The patch of target covered by this nanobody runs from a loop, along a helix and the strand beside it, to the end of the chain, mixing hydrophobic side chains with charged and polar ones. It belongs to a homolog of Stage 0 sporulation protein A from Bacillota. Nothing here has been measured at the bench: both the structures and the effects of mutations are computed predictions.

Target sequence: MNINEMTVLICDDSMFARKKLSMSISGFGVKAVYEAADGEEAVSKYKEFKPDVVFMDIIMPKVTGIEALKQIIAEDPDAKVIMASSVGTQSHLKDALKSGAVDFLQKPIADNDALNVLENVAKGVL

Starting nanobody: QVQLQESGGGLVQPGGSLRLSCAASGDLSIVSREGWYRQAPGHQRELVAVKLYSGAENYTESVKGRFTISRDNARKMVYLQMNSLKPEDTAVYYCNAKVIYVRGGPIHTYDYWGQGTQVTVSS

The two are predicted to dock like this:
Amino acid sequence: MNINEMTVLICDDSMFARKKLSMSISGFGVKAVYEAADGEEAVSKYKEFKPDVVFMDIIMPKVTGIEALKQIIAEDPDAKVIMASSVGTQSHLKDALKSGAVDFLQKPIADNDALNVLENVAKGVL
Amino acid sequence: QVQLQESGGGLVQPGGSLRLSCAASGDLSIVSREGWYRQAPGHQRELVAVKLYSGAENYTESVKGRFTISRDNARKMVYLQMNSLKPEDTAVYYCNAKVIYVRGGPIHTYDYWGQGTQVTVSS
């Protein structure tokens, strides 16, 4: 598929970080960008919109990013979830990766890293 | 900190096979994914095959069914078996590992690259 056919969900409880990434992703020419401010909303919007790519912060209120990842993968084993964080523990990172995250990005997410992930998903490699 | 060294490239006829090897050494913390990239003259480097931490394998469409990524954990080796090679597969092939470091809380990620090994498919 092409980038302009892709839909993206961005999950981050920081409005600044969420809006910054949303603007970058929209600038790449994707079809639509959805946003979630917590893990419960992330799961709900994944079920409603079935986005091609999810960027998921590890730490969010209500349902954590790792818990949201597990729920999304349980619903859709083919989900393309990229985890993001600036801090964490080895056990948290390993749990996310074992649970089926397709990539992990250090926050703040650089535009080139986000674009590369989208391109790799579009090509079917991720 | 981490060094990756490819081997196994060469000249091969169309329809032939090659096995690329990637030896990893150094401070390997959490390896989130390992992959093979390739770059043909005049083209951007593209991801060809990836093996995720979960064990899942994915391939770009043009190599599905012909290429297989594998890992030997004991030897710290990653392989790319390339069968039914085509002239379009001619490129420099790079081994890549994405490593995550946790330094008392903060997370740092690094992509490590090998030097590349040339694969040439021609009659």

Residues are numbered sequentially along each chain, without an antibody numbering scheme. All mutations are in the binder. Each candidate is built on, and compared with, the best design so far, called the current lead.

## Aspartate at 52

What does Leu52Asp do in CDR2? It is expected to hurt binding. Leucine rests against the target's Val102, whereas aspartate finds no stable partner. A short, charged side chain is probably a poor match for a valine, which offers nothing to replace the water that a carboxylate likes around it. The starting design remains the current lead.

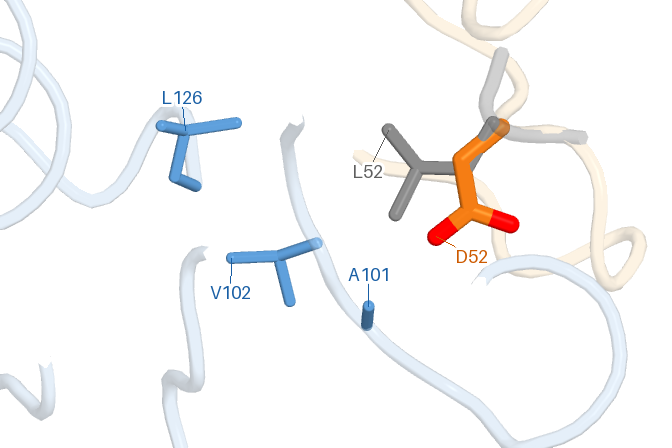
Leu52Asp near the target's Ala101, Val102 and Leu126, with the old side chain in gray, the new one in orange and target residues in blue. Throughout, dashed lines are the polar contacts of just the one model drawn; the discussion ignores those that don't recur across predictions.

## Alanine at 32

How does Ser32Ala fare in CDR1? The predicted effect is positive. Both serine and alanine sit against the target's Leu97, so the partner stays the same, but removing the hydroxyl plausibly makes a better neighbor for a leucine. Over in CDR3, the binder's Thr109 also gains contact with the target's Phe104. This candidate becomes the current lead.

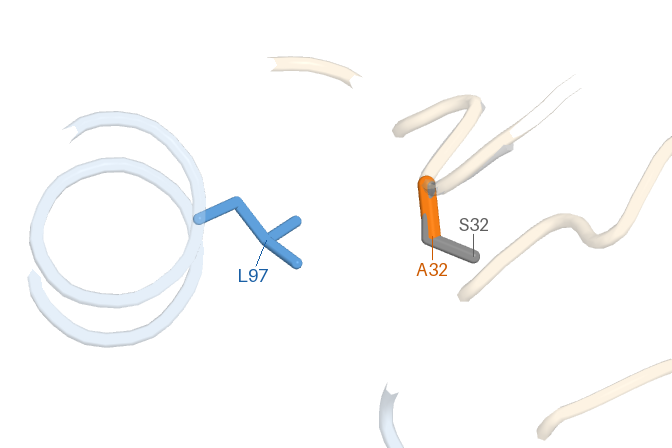
Ser32Ala beside the target's Leu97.

## Aspartate at 53

What happens with Tyr53Asp in CDR2? The candidate is predicted to bind more weakly. Tyrosine lies across Lys94, Leu97 and Lys98 on the target's helix, while aspartate keeps only Leu97.

An acid near lysines might look attractive, but no salt bridge appears. Lysine has a long hydrocarbon stem, and covering those stems with a broad ring seems to be worth more here than offering an opposite charge. Tyr53 stays.

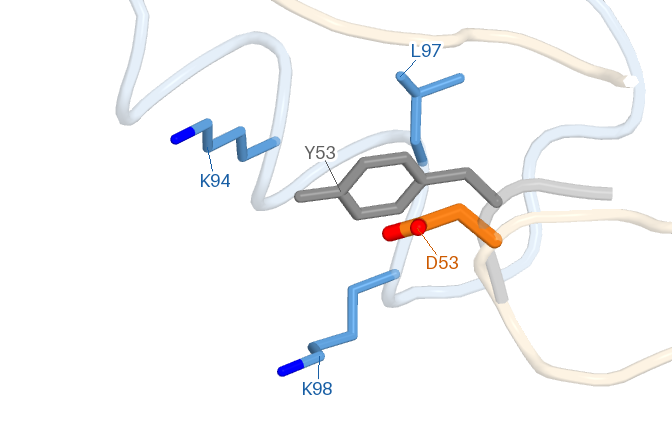
Tyr53Asp with the target's Lys94, Leu97 and Lys98.

## Tyrosine at 52

What about Leu52Tyr in CDR2? This mutation is expected to reduce affinity. The ring keeps leucine's contact with the target's Val102 and reaches its Leu126, whose backbone also gains a hydrogen bond with the binder's Asn58.

Elsewhere, however, the binder's Thr109 loses both its contact with the target's Phe104 and its backbone hydrogen bond to the target's Gln106. The larger residue may shift the binder enough to loosen CDR3. The current lead is unchanged.

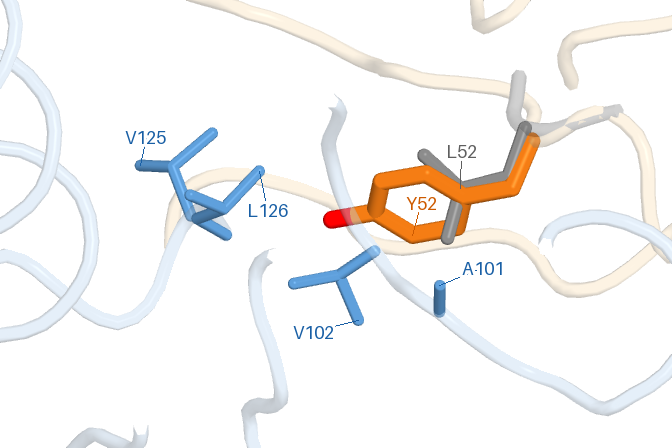
Leu52Tyr among the target's Ala101, Val102, Val125 and Leu126.

## Threonine at 100

How does CDR3 respond to Ile100Thr? The predicted effect is strongly negative. In the current lead, isoleucine presses against the target's Phe104. Threonine touches the target's Leu93 instead, and the binder's Ser29 picks up a hydrogen bond to the target's Gln90.

Threonine is branched like isoleucine, but smaller and partly polar. The likely cost is poorer coverage of the phenylalanine and a hydroxyl in hydrophobic surroundings, which the new hydrogen bond does not offset. Ile100 is kept.

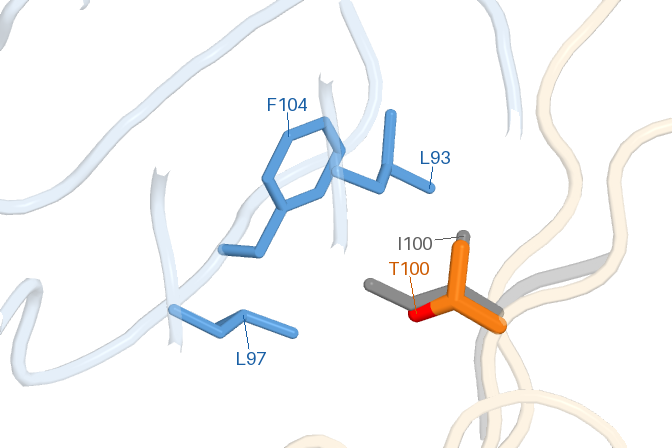
Ile100Thr with the target's Leu93, Leu97 and Phe104.

## Isoleucine at 52

What comes of Leu52Ile in CDR2? Predicted affinity is essentially unchanged. Isoleucine meets the target's Val102 just as leucine does. The two have the same size and hydrophobic character, and the position of the branch appears to matter little. The current lead retains its leucine.

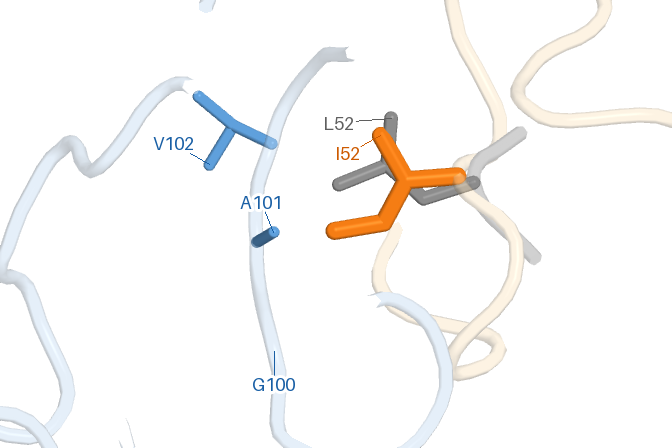
Leu52Ile next to the target's Gly100, Ala101 and Val102.

## Phenylalanine at 52

And Leu52Phe, at the same CDR2 position? Weaker binding is predicted. Like tyrosine, phenylalanine adds the target's Leu126 to the existing contact with its Val102. The binder's Asn58 gains hydrogen bonds to the target's backbone at Gly124 and Val125, but the binder's Thr109 again comes away from the target's Phe104.

Since both rings do worse, bulk is a likelier culprit than tyrosine's hydroxyl. Together with the aspartate and isoleucine results, this suggests a site suited to a medium-sized aliphatic side chain. Leu52 stays.

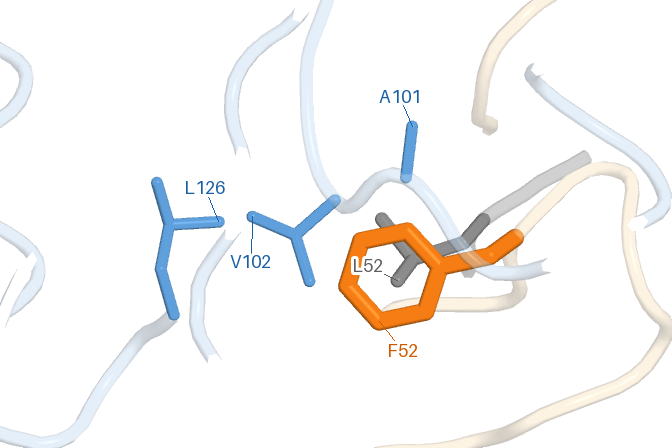
Leu52Phe with the target's Ala101, Val102 and Leu126.

## Positions 30, 33 and 50

What is the combined effect of Ile30Glu and Arg33Gly in CDR1 and Val50Ser in CDR2? They are expected to hurt badly. The candidate cannot be placed reliably on the target, so its contacts are unknown.

In the current lead, Ile30 lies against Gln90, Leu93 and Lys94 of the target's helix, Arg33 forms a salt bridge with the target's Asp103, and Val50 only grazes the target's Val125 and Leu126. The mutations remove hydrophobic surface and a charge pair at once. Either loss could matter, and no single mutation can be blamed. None is carried forward.

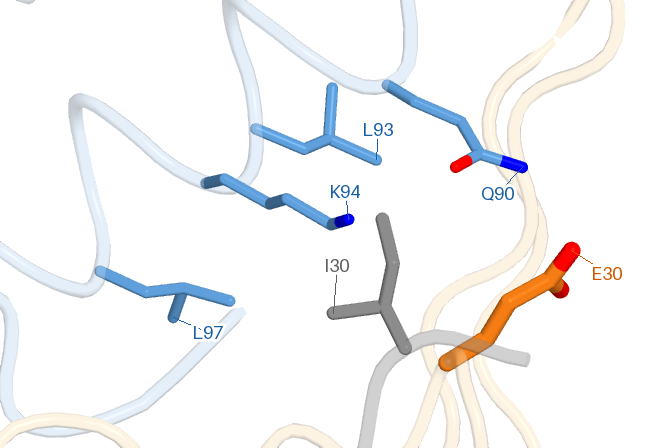
Ile30Glu, with the variant laid onto the earlier design's pose, near the target's Gln90, Leu93, Lys94 and Leu97.

## Asparagine at 29

Where does Ser29Asn in CDR1 leave things? Its predicted effect is neutral. Serine and asparagine both just brush the target's Gln90, and exchanging small polar residues at the rim probably changes little. The current lead keeps Ser29.

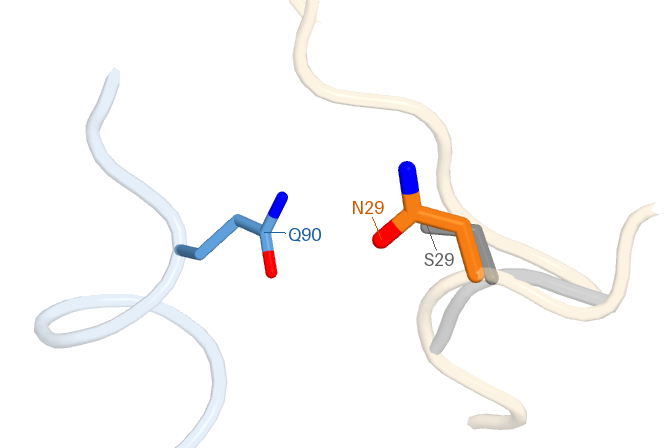
Ser29Asn near the target's Gln90.

## Positions 33, 54 and 98

What follows from Arg33Asn in CDR1, Ser54Asn in CDR2 and Lys98Glu in CDR3? The candidate is predicted to bind far more weakly. No trustworthy arrangement of the complex emerges, so only the old contacts can guide us.

The binder's Arg33 and Lys98 both form salt bridges with the target's Asp103, and that lysine also hydrogen bonds to the backbone of the target's Phe104. The binder's Ser54 is only marginally in touch with the helix. Removing one positive charge and reversing the other would leave the aspartate facing a like charge. That is a plausible cause, although the mutations are not tested separately. All three are dropped.

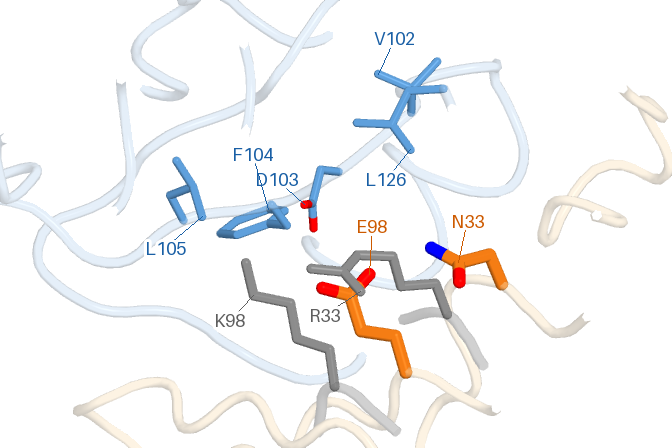
Lys98Glu and Arg33Asn near the target's Val102, Asp103, Phe104, Leu105 and Leu126.

## Serine at 58

How does Asn58Ser play out in CDR2? It is expected neither to help nor to hurt. Asparagine leans on the target's Val125, while serine hydrogen bonds to that residue's backbone. One modest interaction seems to substitute for another, and the current lead stands.

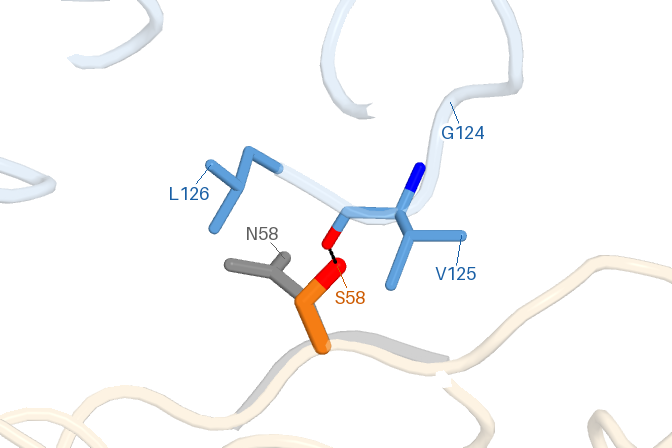
Asn58Ser beside the target's Gly124, Val125 and Leu126.

## Leucine at 59

What does Tyr59Leu bring to CDR2? Predicted binding stays about the same. Either side chain only skims the target's Gly124 and Val125, so there is probably little interaction to gain or lose. Tyr59 remains.

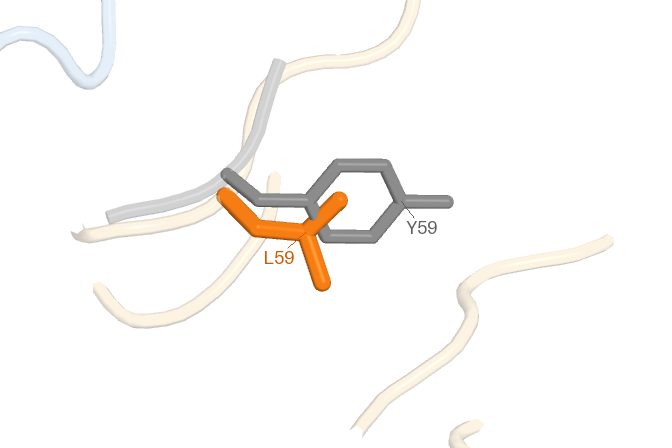
Tyr59Leu, with no target residue close enough to be drawn.

## Valine at 109

What is the effect of Thr109Val in CDR3? It is expected to enhance affinity. Valine has nearly threonine's shape, with a methyl in place of the hydroxyl. It gives up the side-chain hydrogen bond to the target's Gln106 and nestles against that residue instead, while keeping the backbone hydrogen bond to it and the contact with the target's Phe104.

A fully hydrophobic side chain may simply suit this spot beside an aromatic ring. The predicted gain comes even though the binder's Ile107 loses touch with the target's Gly88 and Leu93. This candidate is the new current lead.

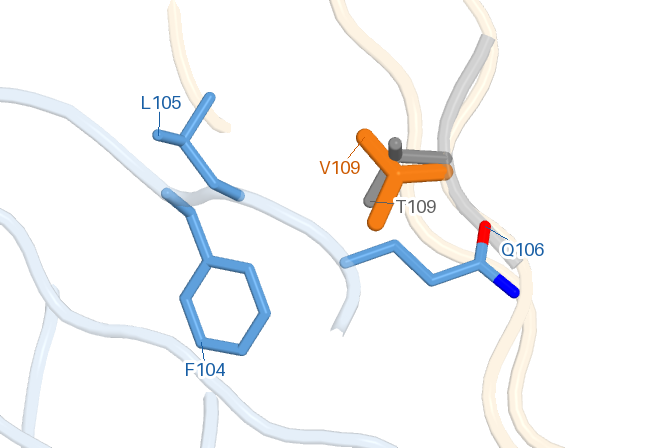
Thr109Val with the target's Phe104, Leu105 and Gln106.

## Positions 58, 106 and 107

How do Asn58Gly in CDR2 and Pro106Ile and Ile107Val in CDR3 work together? The candidate is predicted to bind more tightly. Glycine at 58 retains only a glancing contact with the target's Val125. Isoleucine at 106, like proline before it, hardly engages the target's Ser86 and Val87.

At 107, the smaller valine lets go of the target's Ser85 and gains its Leu93, while staying against Ser86, Val87 and Phe104. The binder's backbone here still hydrogen bonds to the target's Ser86 backbone and to its Gln106. The loop may be settling more comfortably, but these small shifts do not clearly explain the result, and the credit cannot be divided. All three mutations enter the current lead.

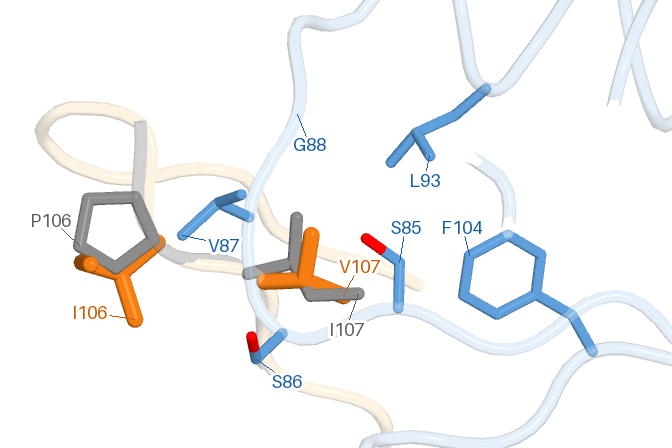
Ile107Val and Pro106Ile near the target's Ser85, Ser86, Val87, Gly88, Leu93 and Phe104.

## Threonine at 59

What changes with Tyr59Thr in CDR2? No real shift in affinity is predicted. Threonine, like tyrosine, sits at the fringe of the target's Gly124 and Val125. The binder's Glu46 gains a salt bridge to the target's Lys123, and its Thr60 meets the target's Val125, but these additions bring no evident benefit. The current lead stays as it is.

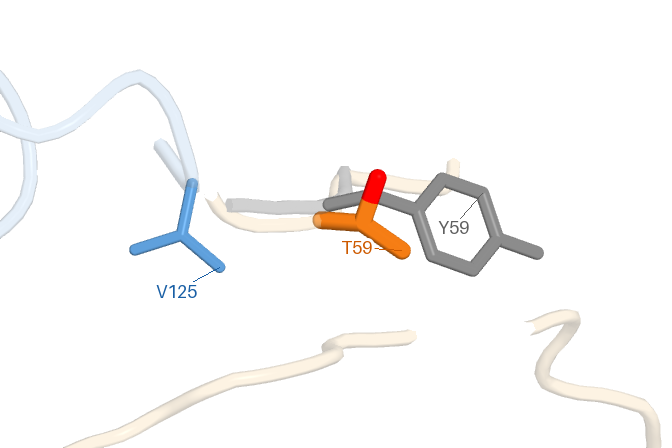
Tyr59Thr near the target's Val125.

## Phenylalanine at 102

How does the binder's Val102Phe fare in CDR3? The predicted effect is negative. Valine tucks against the target's Thr89, Gln90 and Leu93, where the loop runs into the helix. Phenylalanine keeps Thr89 and adds Gly88, but loses Gln90 and Leu93. The ring is presumably too large for valine's niche and gives up the helix as a result. The binder keeps its valine.

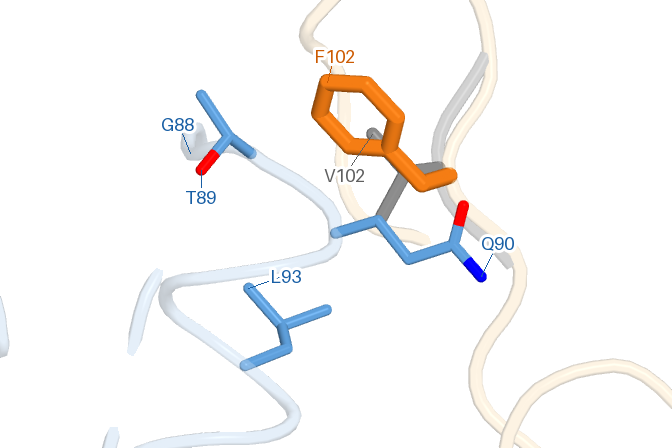
Val102Phe with the target's Gly88, Thr89, Gln90 and Leu93.

## What the predictions favor

The best design overall carries Ser32Ala, Asn58Gly, Pro106Ile, Ile107Val and Thr109Val. It is predicted to bind far more tightly than the starting nanobody, and its interface is modelled with confidence.

Final nanobody: QVQLQESGGGLVQPGGSLRLSCAASGDLSIVAREGWYRQAPGHQRELVAVKLYSGAEGYTESVKGRFTISRDNARKMVYLQMNSLKPEDTAVYYCNAKVIYVRGGIVHVYDYWGQGTQVTVSS

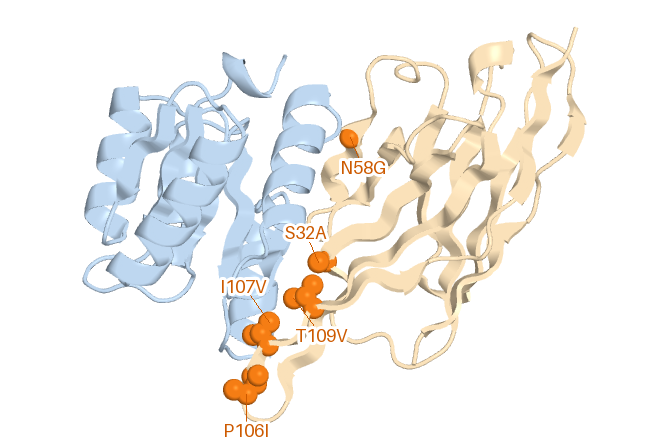
The whole final complex, with the target in pale blue, the binder in pale orange and the side chains that differ from the start as orange spheres.

The predictions favor compact hydrophobic side chains in CDR3. The binder's Ile100, Val107 and Val109 gather around the target's Phe104, and its Val102 fits against the start of the helix. Backbone hydrogen bonds from binder positions 105, 107 and 109 fasten the loop to the target's Gly88, Ser86 and Gln106.

Along the target's helix, the favored arrangement has the binder's Ile30 against Leu93, a small nonpolar residue at 32 against Leu97, and tyrosine at 53 across the lysines. Binder position 52 does best with leucine or isoleucine against the target's Val102. The binder's Arg33 and Lys98 supply positive charge to the target's Asp103 and look worth keeping, though they, like Ile30, are only changed alongside other residues. Binder positions 29, 58 and 59 appear tolerant of the substitutions tried.

The predictions argue against aspartate at binder positions 52 and 53, threonine at 100, and aromatic rings at 52 and 102. On this surface, they favor a well-fitting nonpolar side chain over extra bulk or an added hydrogen bond at the rim.